An arginine on a surface loop stands out in this site on a SnoaL-like protein from Actinomycetes, where the starting nanobody meets it with both CDR2 and CDR3. The site also includes helical leucines, a stretch of strand valines and some acidic side chains. Every structure and binding outcome described here is a computer prediction, and none comes from an experiment.

Target sequence: MNCLHRLMVSHHDHLADWLSEGKPGSFQAFLDAHDPDFSLVTVPGELLDLAALRSGLSRGGGSRPGLRIRISDMTHLIPGVCQFREQHEVDNRVVDMRIVTAVVRDGRVLGLQETARPVAED

Starting nanobody sequence: QVQLQESGGGLVQAGGSLRLSCAASAANFSEIDFGWYRQAPGKERAAAAAAYRDGTTAAADSVKGRFTISRDNAKNTVYLQMNSLKPEDTAVYYCAANLGGGLIYSYWGQGTQVTVSS

Co-folded model of the target and the binder:
């Protein structure tokens, strides 16, 4: 529980640092947190592997000025599988919300499935 | 699928103003996040401003207070108002779009040149 929470927070902090400030070390740390067999199901239903994720995000350094990503309401379903809220904030305003199921193997993110939630729905 | 076309670039003297437009061809314009990027000669492309679908905007520190991004959902258009222009603002400016609240900008315009003379 603490390990999965810390992993998800660290993973998303590195991503936010890359997207907001373009820190190359953060991008590499983000990528290094993934299992080689990583897969992501995006909100629109697109299936991405790690290479596609790297390619898509490599152009995104500094693309989201002021972006922060907060993880909350984590539920542990079984060992290595959790669900949580992922909030995207800009200047303390929530601009995006999603519910994420994550699968972790050997301390690395193996899978993510994301479902969008309208920001105004609480 | 989104198509983006920038316009409004040109030559302007330092201290002047310019407004860039990005016409978007998209069915769900109001559900799209937009950004303005710029690429100066010999430099990497960098974000200048972002506009989220809920109306939230942000600007890079280097242009904060001088550049304002806005969107007009009725006209399917995003704007970048650039005031107090400096020679270092000289760049090709690109409009970019992101569907569905994702973090990867998937659609890019062709760019419009802004040249600020001293």
């Amino acid at each position: 529980m603490n390990c999965l929470h810390r992993l998800m927070v660290s993973h998303h902090d590195h991503l936010a640092d890359w997207l907001s400030e373009g820190k190359p070390g953060s991008f590499q740390a983000f990528l290094d947190a993934h299992d080689p067999d990583f897969s992501l199901v995006t909100v629109p239903g697109e299936l991405l592997d790690l290479a596609a994720l790297r390619s898509g995000l490599s152009r995104g350094g500094g693309s989201r000025p002021g972006l922060r990503i907060r993880i909350s309401d984590m539920t542990h379903l079984i060992p290595g599988v959790c669900q949580f809220r992922e909030q995207h904030e800009v200047d303390n305003r929530v601009v995006d919300m999603r519910i994420v199921t994550a699968v972790v193997r050997d301390g690395r993110v193996l899978g993510l499935q994301e479902t969008a939630r309208p920001v105004a729905e609480d | 699928q989104v198509q983006l076309q920038e316009s409004g670039g040109g030559l302007v003297q330092a201290g002047g103003s310019l407004r860039l437009s990005c016409a978007a061809s998209a069915a769900n314009f109001s559900e799209i996040d937009f950004g303005w990027y710029r690429q100066a000669p010999g430099k990497e492309r960098a974000a200048a401003a972002a506009a989220y679908r809920d109306g939230t905007t942000a600007a890079a520190d280097s242009v904060k207070g001088r550049f304002t991004i806005s969107r007009d959902n009725a006209k399917n258009t995003v704007y970048l108002q650039m005031n107090s222009l400096k020679p270092e603002d000289t760049a090709v400016y690109y409009c970019a779009a992101n569907l569905g609240g994702g973090l990867i900008y998937s659609y890019w315009g062709q760019g419009t040149q802004v040249t600020v003379s001293s």

Each round makes substitutions in the reference, meaning the best design so far, and is compared with it. The starting nanobody is the first reference.

What happens with D33->T, at a CDR1 aspartate that only brushes target R64? The substitution is predicted to be tolerated, with no real gain, so the reference stays. Threonine also just brushes R64. Elsewhere, binder L99 settles against target P44, and binder R45 nears the like-charged target R59. The acid at position 33 seems to contribute little.

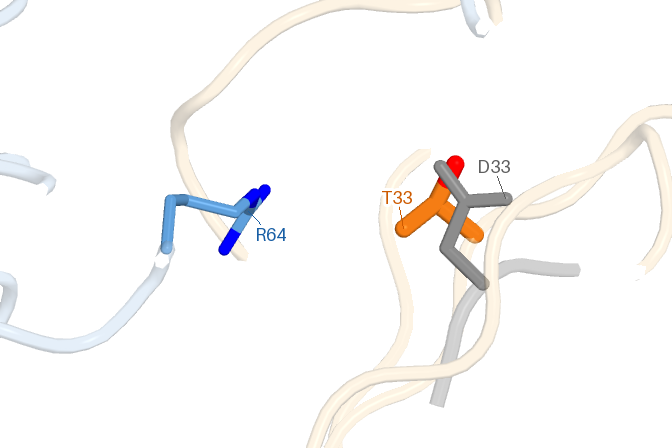
D33->T is shown beside target R64, with the old side chain in gray, the new one in orange and the target in blue. Dashes in these pictures mark polar contacts in a single prediction; the text counts only contacts that most of the models share.

In CDR2, binder R53 forms a salt bridge with target D96, so how does R53->S fare? It is far less likely to bind, by the model, and no reliable pose emerges. Serine may be too short to reach the target, though this round cannot separate the loss of length from the loss of charge.

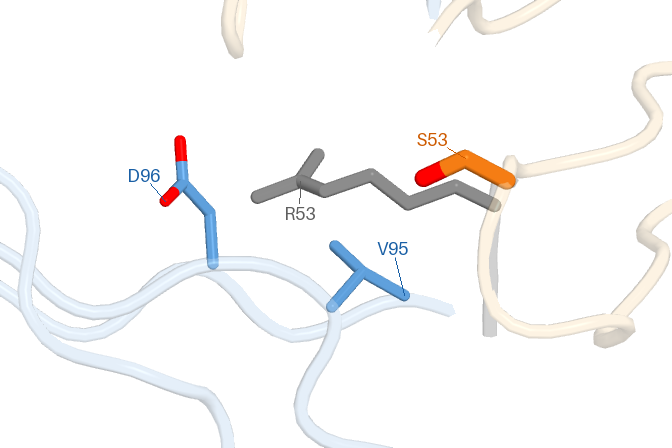
R53->S is shown with target V95 and D96.

What follows from pairing D54->W with L103->Q? Binder D54 in CDR2 grazes target R93, V94 and V95, while L103 in CDR3 rests against target L15, L19 and H88. The pair underperforms in silico, and its placement is uncertain. A polar amide plausibly suits those leucines poorly, but the bulky tryptophan could share the blame.

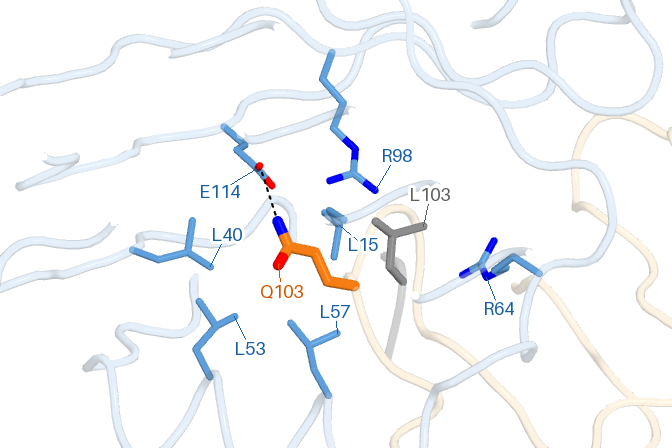
L103->Q appears among target residues including L15, L57 and R64.

How does T56->M do, given that this CDR2 threonine lies against target V90 and V95 and hydrogen-bonds to target R93? It is predicted to be severely damaging, leaving no dependable pose. A long, flexible methionine may fit badly where a compact side chain meets the strand surface.

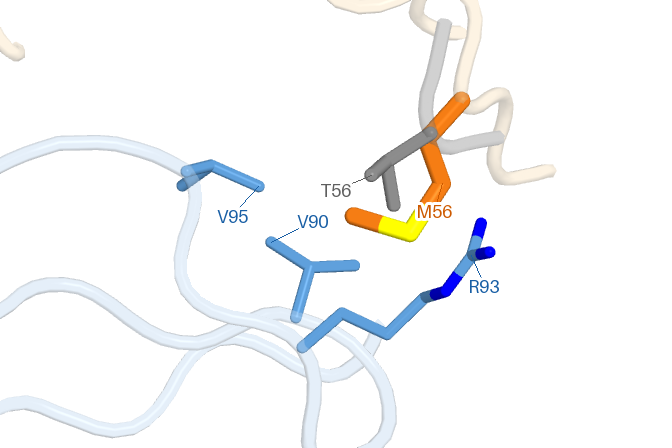
T56->M is drawn with target V90, R93 and V95.

What does G101->H do at a CDR3 glycine whose backbone hydrogen-bonds to target R98? The variant outperforms the reference in silico and replaces it. Histidine keeps the backbone bond, lies against target V43, D96 and A116, and adds a hydrogen bond to D96. Its ring probably fills unused space while offering the acid a polar partner.

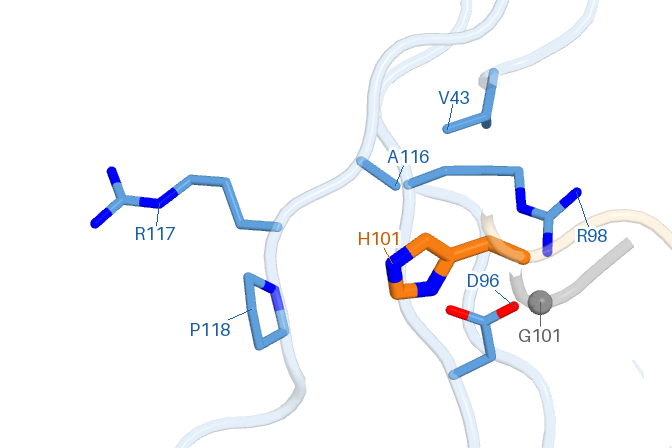
G101->H is shown with target residues including V43, D96, R98 and A116.

What about T56->S, at the binder threonine that contacts target V90 and V95 and bonds to target R93? By the model, this design is much less likely to bind, and it finds no convincing pose. Serine retains the hydroxyl but lacks the methyl group, which suggests that nonpolar contact with the valines matters more than the hydrogen bond.

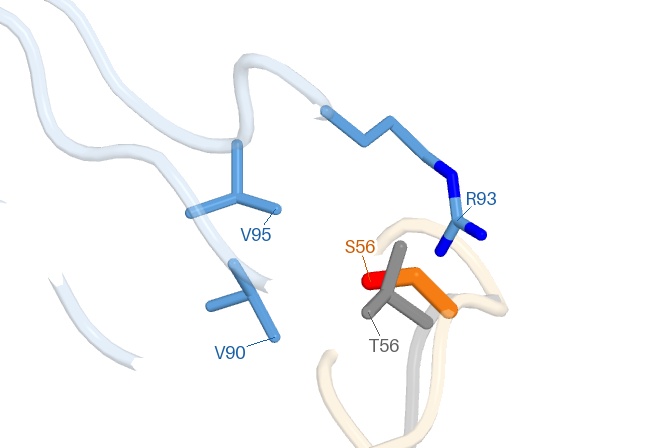
T56->S appears beside target V90, R93 and V95.

How do Y52->E and G100->M fare together? Binder Y52 in CDR2 leans on target R64, V90 and V95, while G100 in CDR3 hardly reaches target V43 and P44. The pair underperforms badly in silico and cannot be placed with confidence. Glutamate could in principle pair with the arginine, but would cover the valines less well than an aromatic ring. The methionine's share of the loss is unknown.

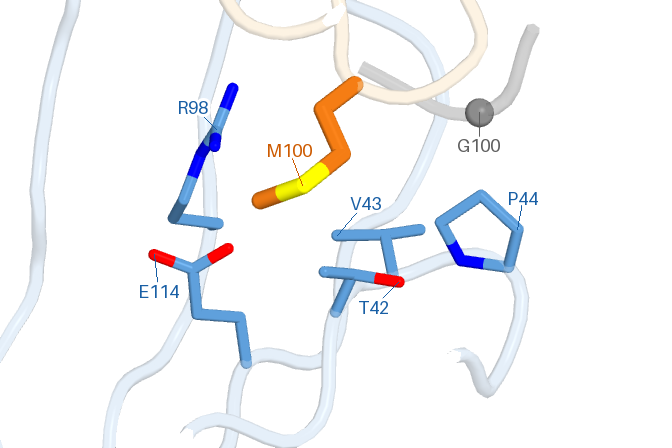
G100->M, laid onto the earlier design's pose, is shown near target T42, V43 and P44.

What comes of G102->R, where the CDR3 glycine now makes only glancing contact with target R64? The substitution is predicted to be highly damaging, and there is no trustworthy pose to explain why. Replacing glycine restricts a loop's backbone and adds bulk, which this particular reference may not accommodate.

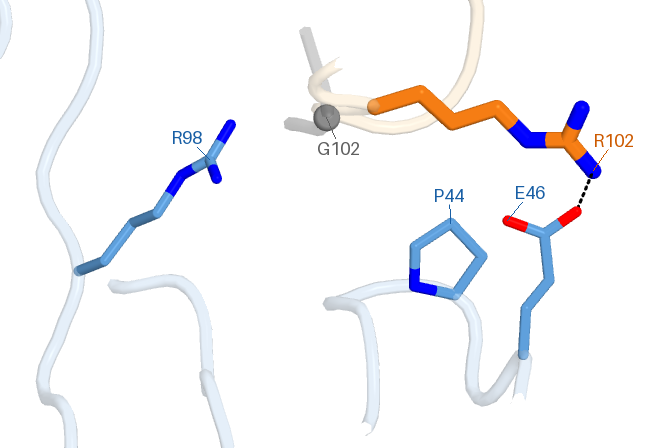
G102->R is drawn with target P44, E46 and R98.

What if CDR3 takes both G100->D and I104->L? Binder G100 skims target V43 and P44, and binder I104 sits against the helical target residues G56 and L57. The variant is far less likely to bind, by the model, and its pose is unresolved. A charge beside nonpolar residues could be costly, as could altered branching against the helix, but neither is tested alone.

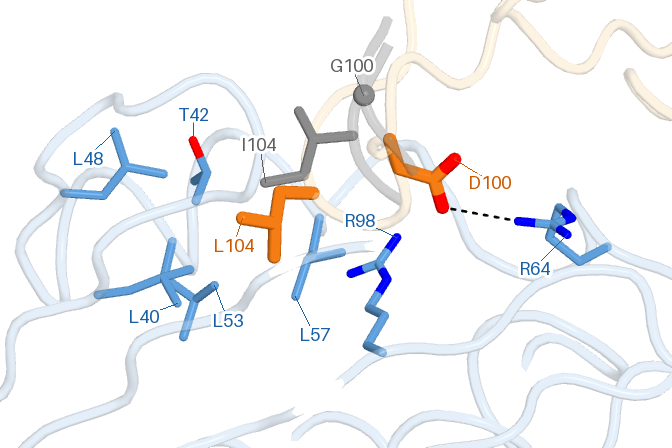
I104->L and G100->D are shown with target residues including T42, L53, L57 and R64.

How does T56->V combined with G102->R turn out? Binder T56 touches target V90 and V95 and hydrogen-bonds to target R93, while binder G102 grazes target R64. The combination is predicted to be advantageous, and both substitutions enter the reference.

Binder V56 lies against target V90, R93 and V95, and binder R102 meets target P44 and forms a salt bridge with target E46. Among other adjustments, binder L103 trades target H88 for L57, and binder D54 loses a salt bridge to target R93. Valine shares threonine's branched shape, which may be what methionine and serine lack. Since G102->R alone does so poorly, the valine makes the difference in its presence, although the contacts do not reveal how the two cooperate.

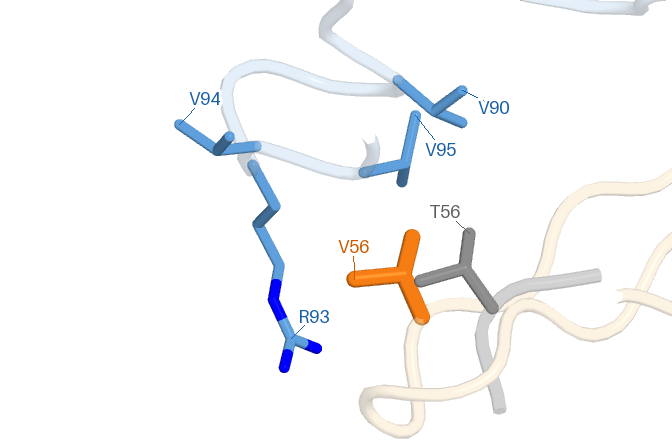
T56->V is shown with target V90, R93, V94 and V95.

What is the effect of Y52->T with A58->V in CDR2? Binder Y52 now hydrogen-bonds to target R64 and covers target V90 and V95, while binder A58 lightly touches target P65 and V90. In silico, the pair underperforms by a wide margin and yields no credible pose. Loss of the tyrosine ring is again a plausible cause, though crowding by the new valine cannot be excluded.

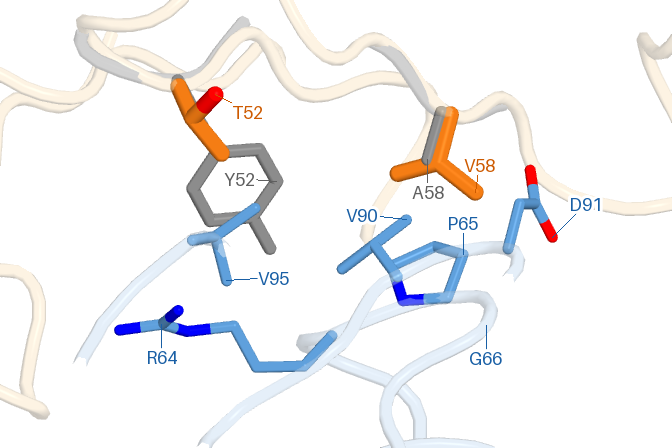
Y52->T and A58->V are laid onto the earlier design's pose, near target R64, P65, V90 and V95.

How does the design respond to R102->D and L103->V? Binder R102 contacts target P44 and pairs with target E46. Binder L103 nestles against target L15, L19 and L57, with its backbone bonded to target R64. The change is predicted to be strongly damaging. The pose shifts, binder D102 sits near the like-charged E46, and binder V103 reaches only L19 and R64. Repulsion and reduced hydrophobic contact probably both contribute, and a new salt bridge from binder D33 to target R64 does not make up for them.

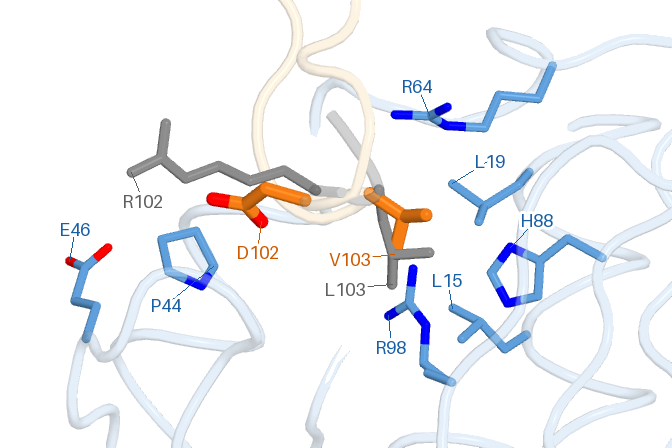
L103->V and R102->D appear with target residues including L15, L19, E46 and R64.

What does E31->R do at a CDR1 position with no consistent target contact? It leaves the nanobody much less likely to bind, by the model. The arginine finds no steady partner either, yet the pose moves, and hydrogen bonds are lost from binder Y52 to target R64 and from binder H101 to target D96. The charge reversal seems to act indirectly.

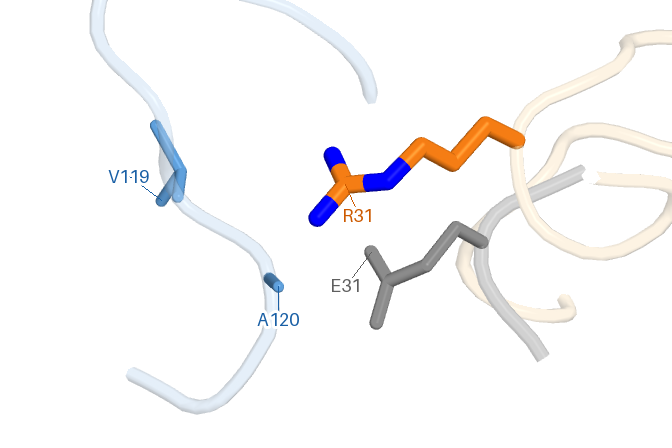
E31->R is shown with target V119 and A120.

How does N98->K fare, at a CDR3 asparagine that scarcely touches target R64? It greatly outperforms the reference in silico and is carried forward. The lysine lies near R64, a pairing of like charges that would normally be unfavorable. Binder I104 gains contact with target G60, while other contacts lapse, including the bond from binder Y52 to R64. These changes do not explain so large a gain.

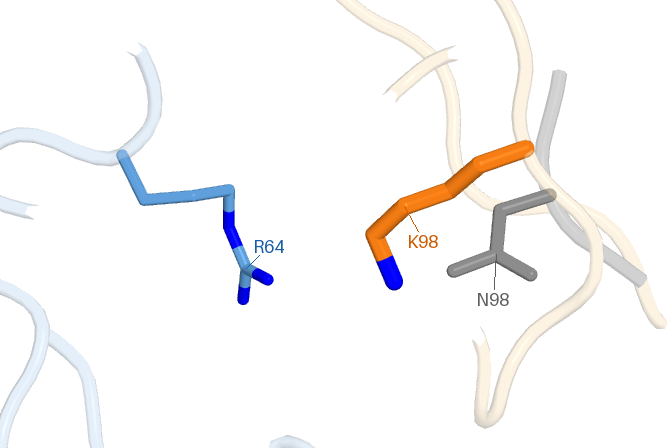
N98->K is drawn beside target R64.

What happens when E31->R comes with G100->V? In this reference, binder E31 rests on target V119, and binder G100 just reaches target D96. The variant is more likely to bind, by the model, and becomes the reference.

Binder R31 only grazes target E121, and binder V100 skims target V95, D96 and V119. Binder Y52 regains its bond to target R64 and binder V56 returns to target V90, while binder R53 loses its salt bridge with target D96. The benefit may come from how the loops settle. Neither substitution can take sole credit, since N98->K has also arrived since E31->R was tried alone.

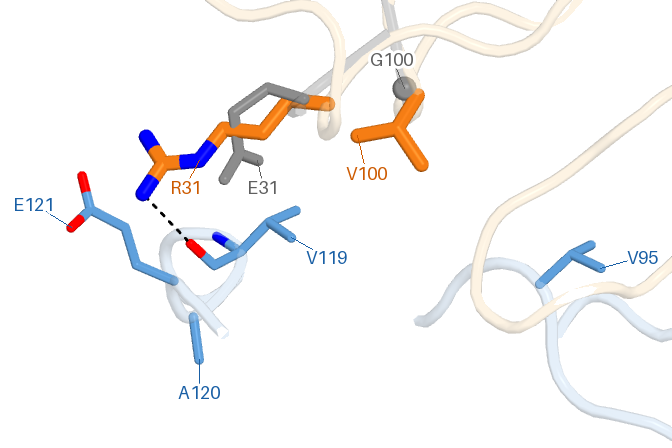
E31->R and G100->V are shown with target V95, V119, A120 and E121.

What about D54->T, where the CDR2 aspartate lightly touches target R93? The variant performs about the same in silico, so the reference keeps D54. Threonine lies against target V95, and binder H101 adds a backbone hydrogen bond to target D96. Extra contacts evidently need not improve a prediction.

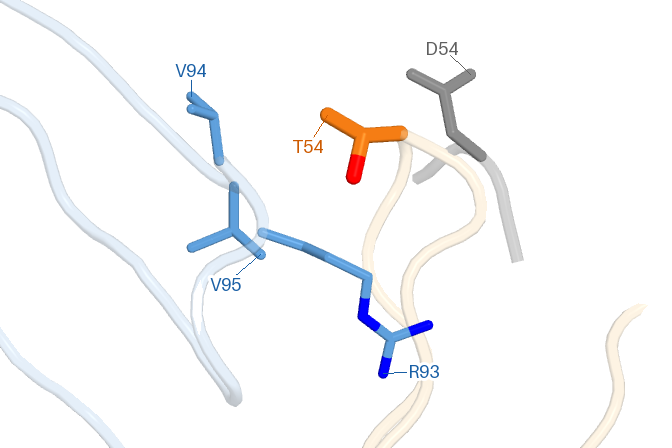
D54->T appears with target R93, V94 and V95.

How do R31->Q and L103->S do together? Binder R31 brushes target E121, while binder L103 presses on target L19 and L57 and bonds through its backbone to target R64. The pair is predicted to be very damaging, with no reliable pose. A small polar serine probably leaves the leucines uncovered, though the change at position 31 may also matter.

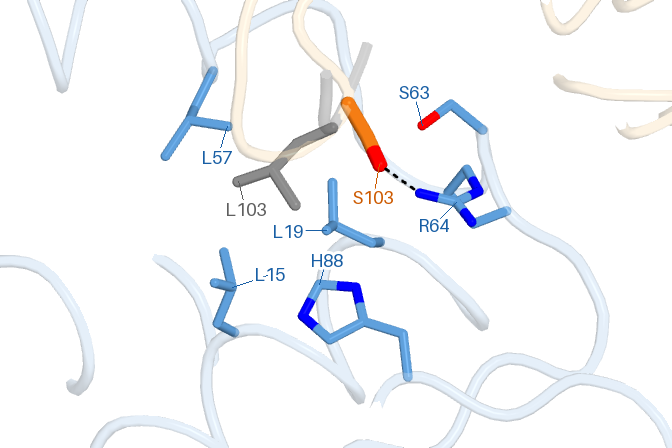
L103->S is shown among target residues including L15, L19, L57 and R64.

The best design overall carries E31->R, T56->V, N98->K, G100->V, G101->H and G102->R. By the model, it is far more likely to bind than the starting nanobody, and its interface is predicted with confidence.

Final nanobody sequence: QVQLQESGGGLVQAGGSLRLSCAASAANFSRIDFGWYRQAPGKERAAAAAAYRDGVTAAADSVKGRFTISRDNAKNTVYLQMNSLKPEDTAVYYCAAKLVHRLIYSYWGQGTQVTVSS

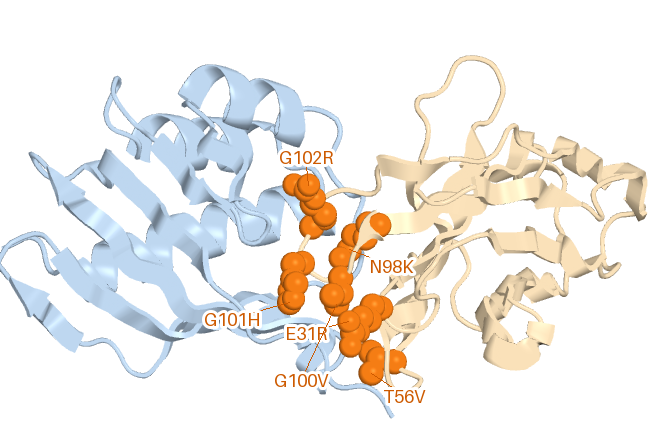
The whole final complex is shown with the target in pale blue, the binder in pale orange and the side chains that differ from the start as orange spheres.

For this target, the predictions favor a binder that surrounds the loop bearing target S63 and R64 and covers the nonpolar patches nearby. Binder Y52 and Y105 lie against R64, while framework Y37 and A47 meet S63. Target V90 and V95 appear to suit an aromatic ring at binder position 52 and a compact, branched threonine or valine at 56. The target's helical leucines are covered by binder L103 and I104, and every variant altering either does worse, though always alongside another substitution.

The favored polar contacts come from binder H101, which bonds to target D96 and R98, and from binder R102, which pairs with target E46 when V56 is present. Binder position 53 prefers arginine to serine, perhaps for its reach, since it ends up against target V119 without its original salt bridge. Binder K98 and the pairing of R31 with V100 are also favored, for reasons the contacts leave unclear.

The predictions argue against methionine or serine at binder position 56 and, less directly, against losing the ring at 52, placing an acid at 102, or making 103 smaller or polar. Arginine at binder position 31 or 102 should be judged in context, because each is predicted to be damaging when tried alone and yet belongs to an advantageous pair.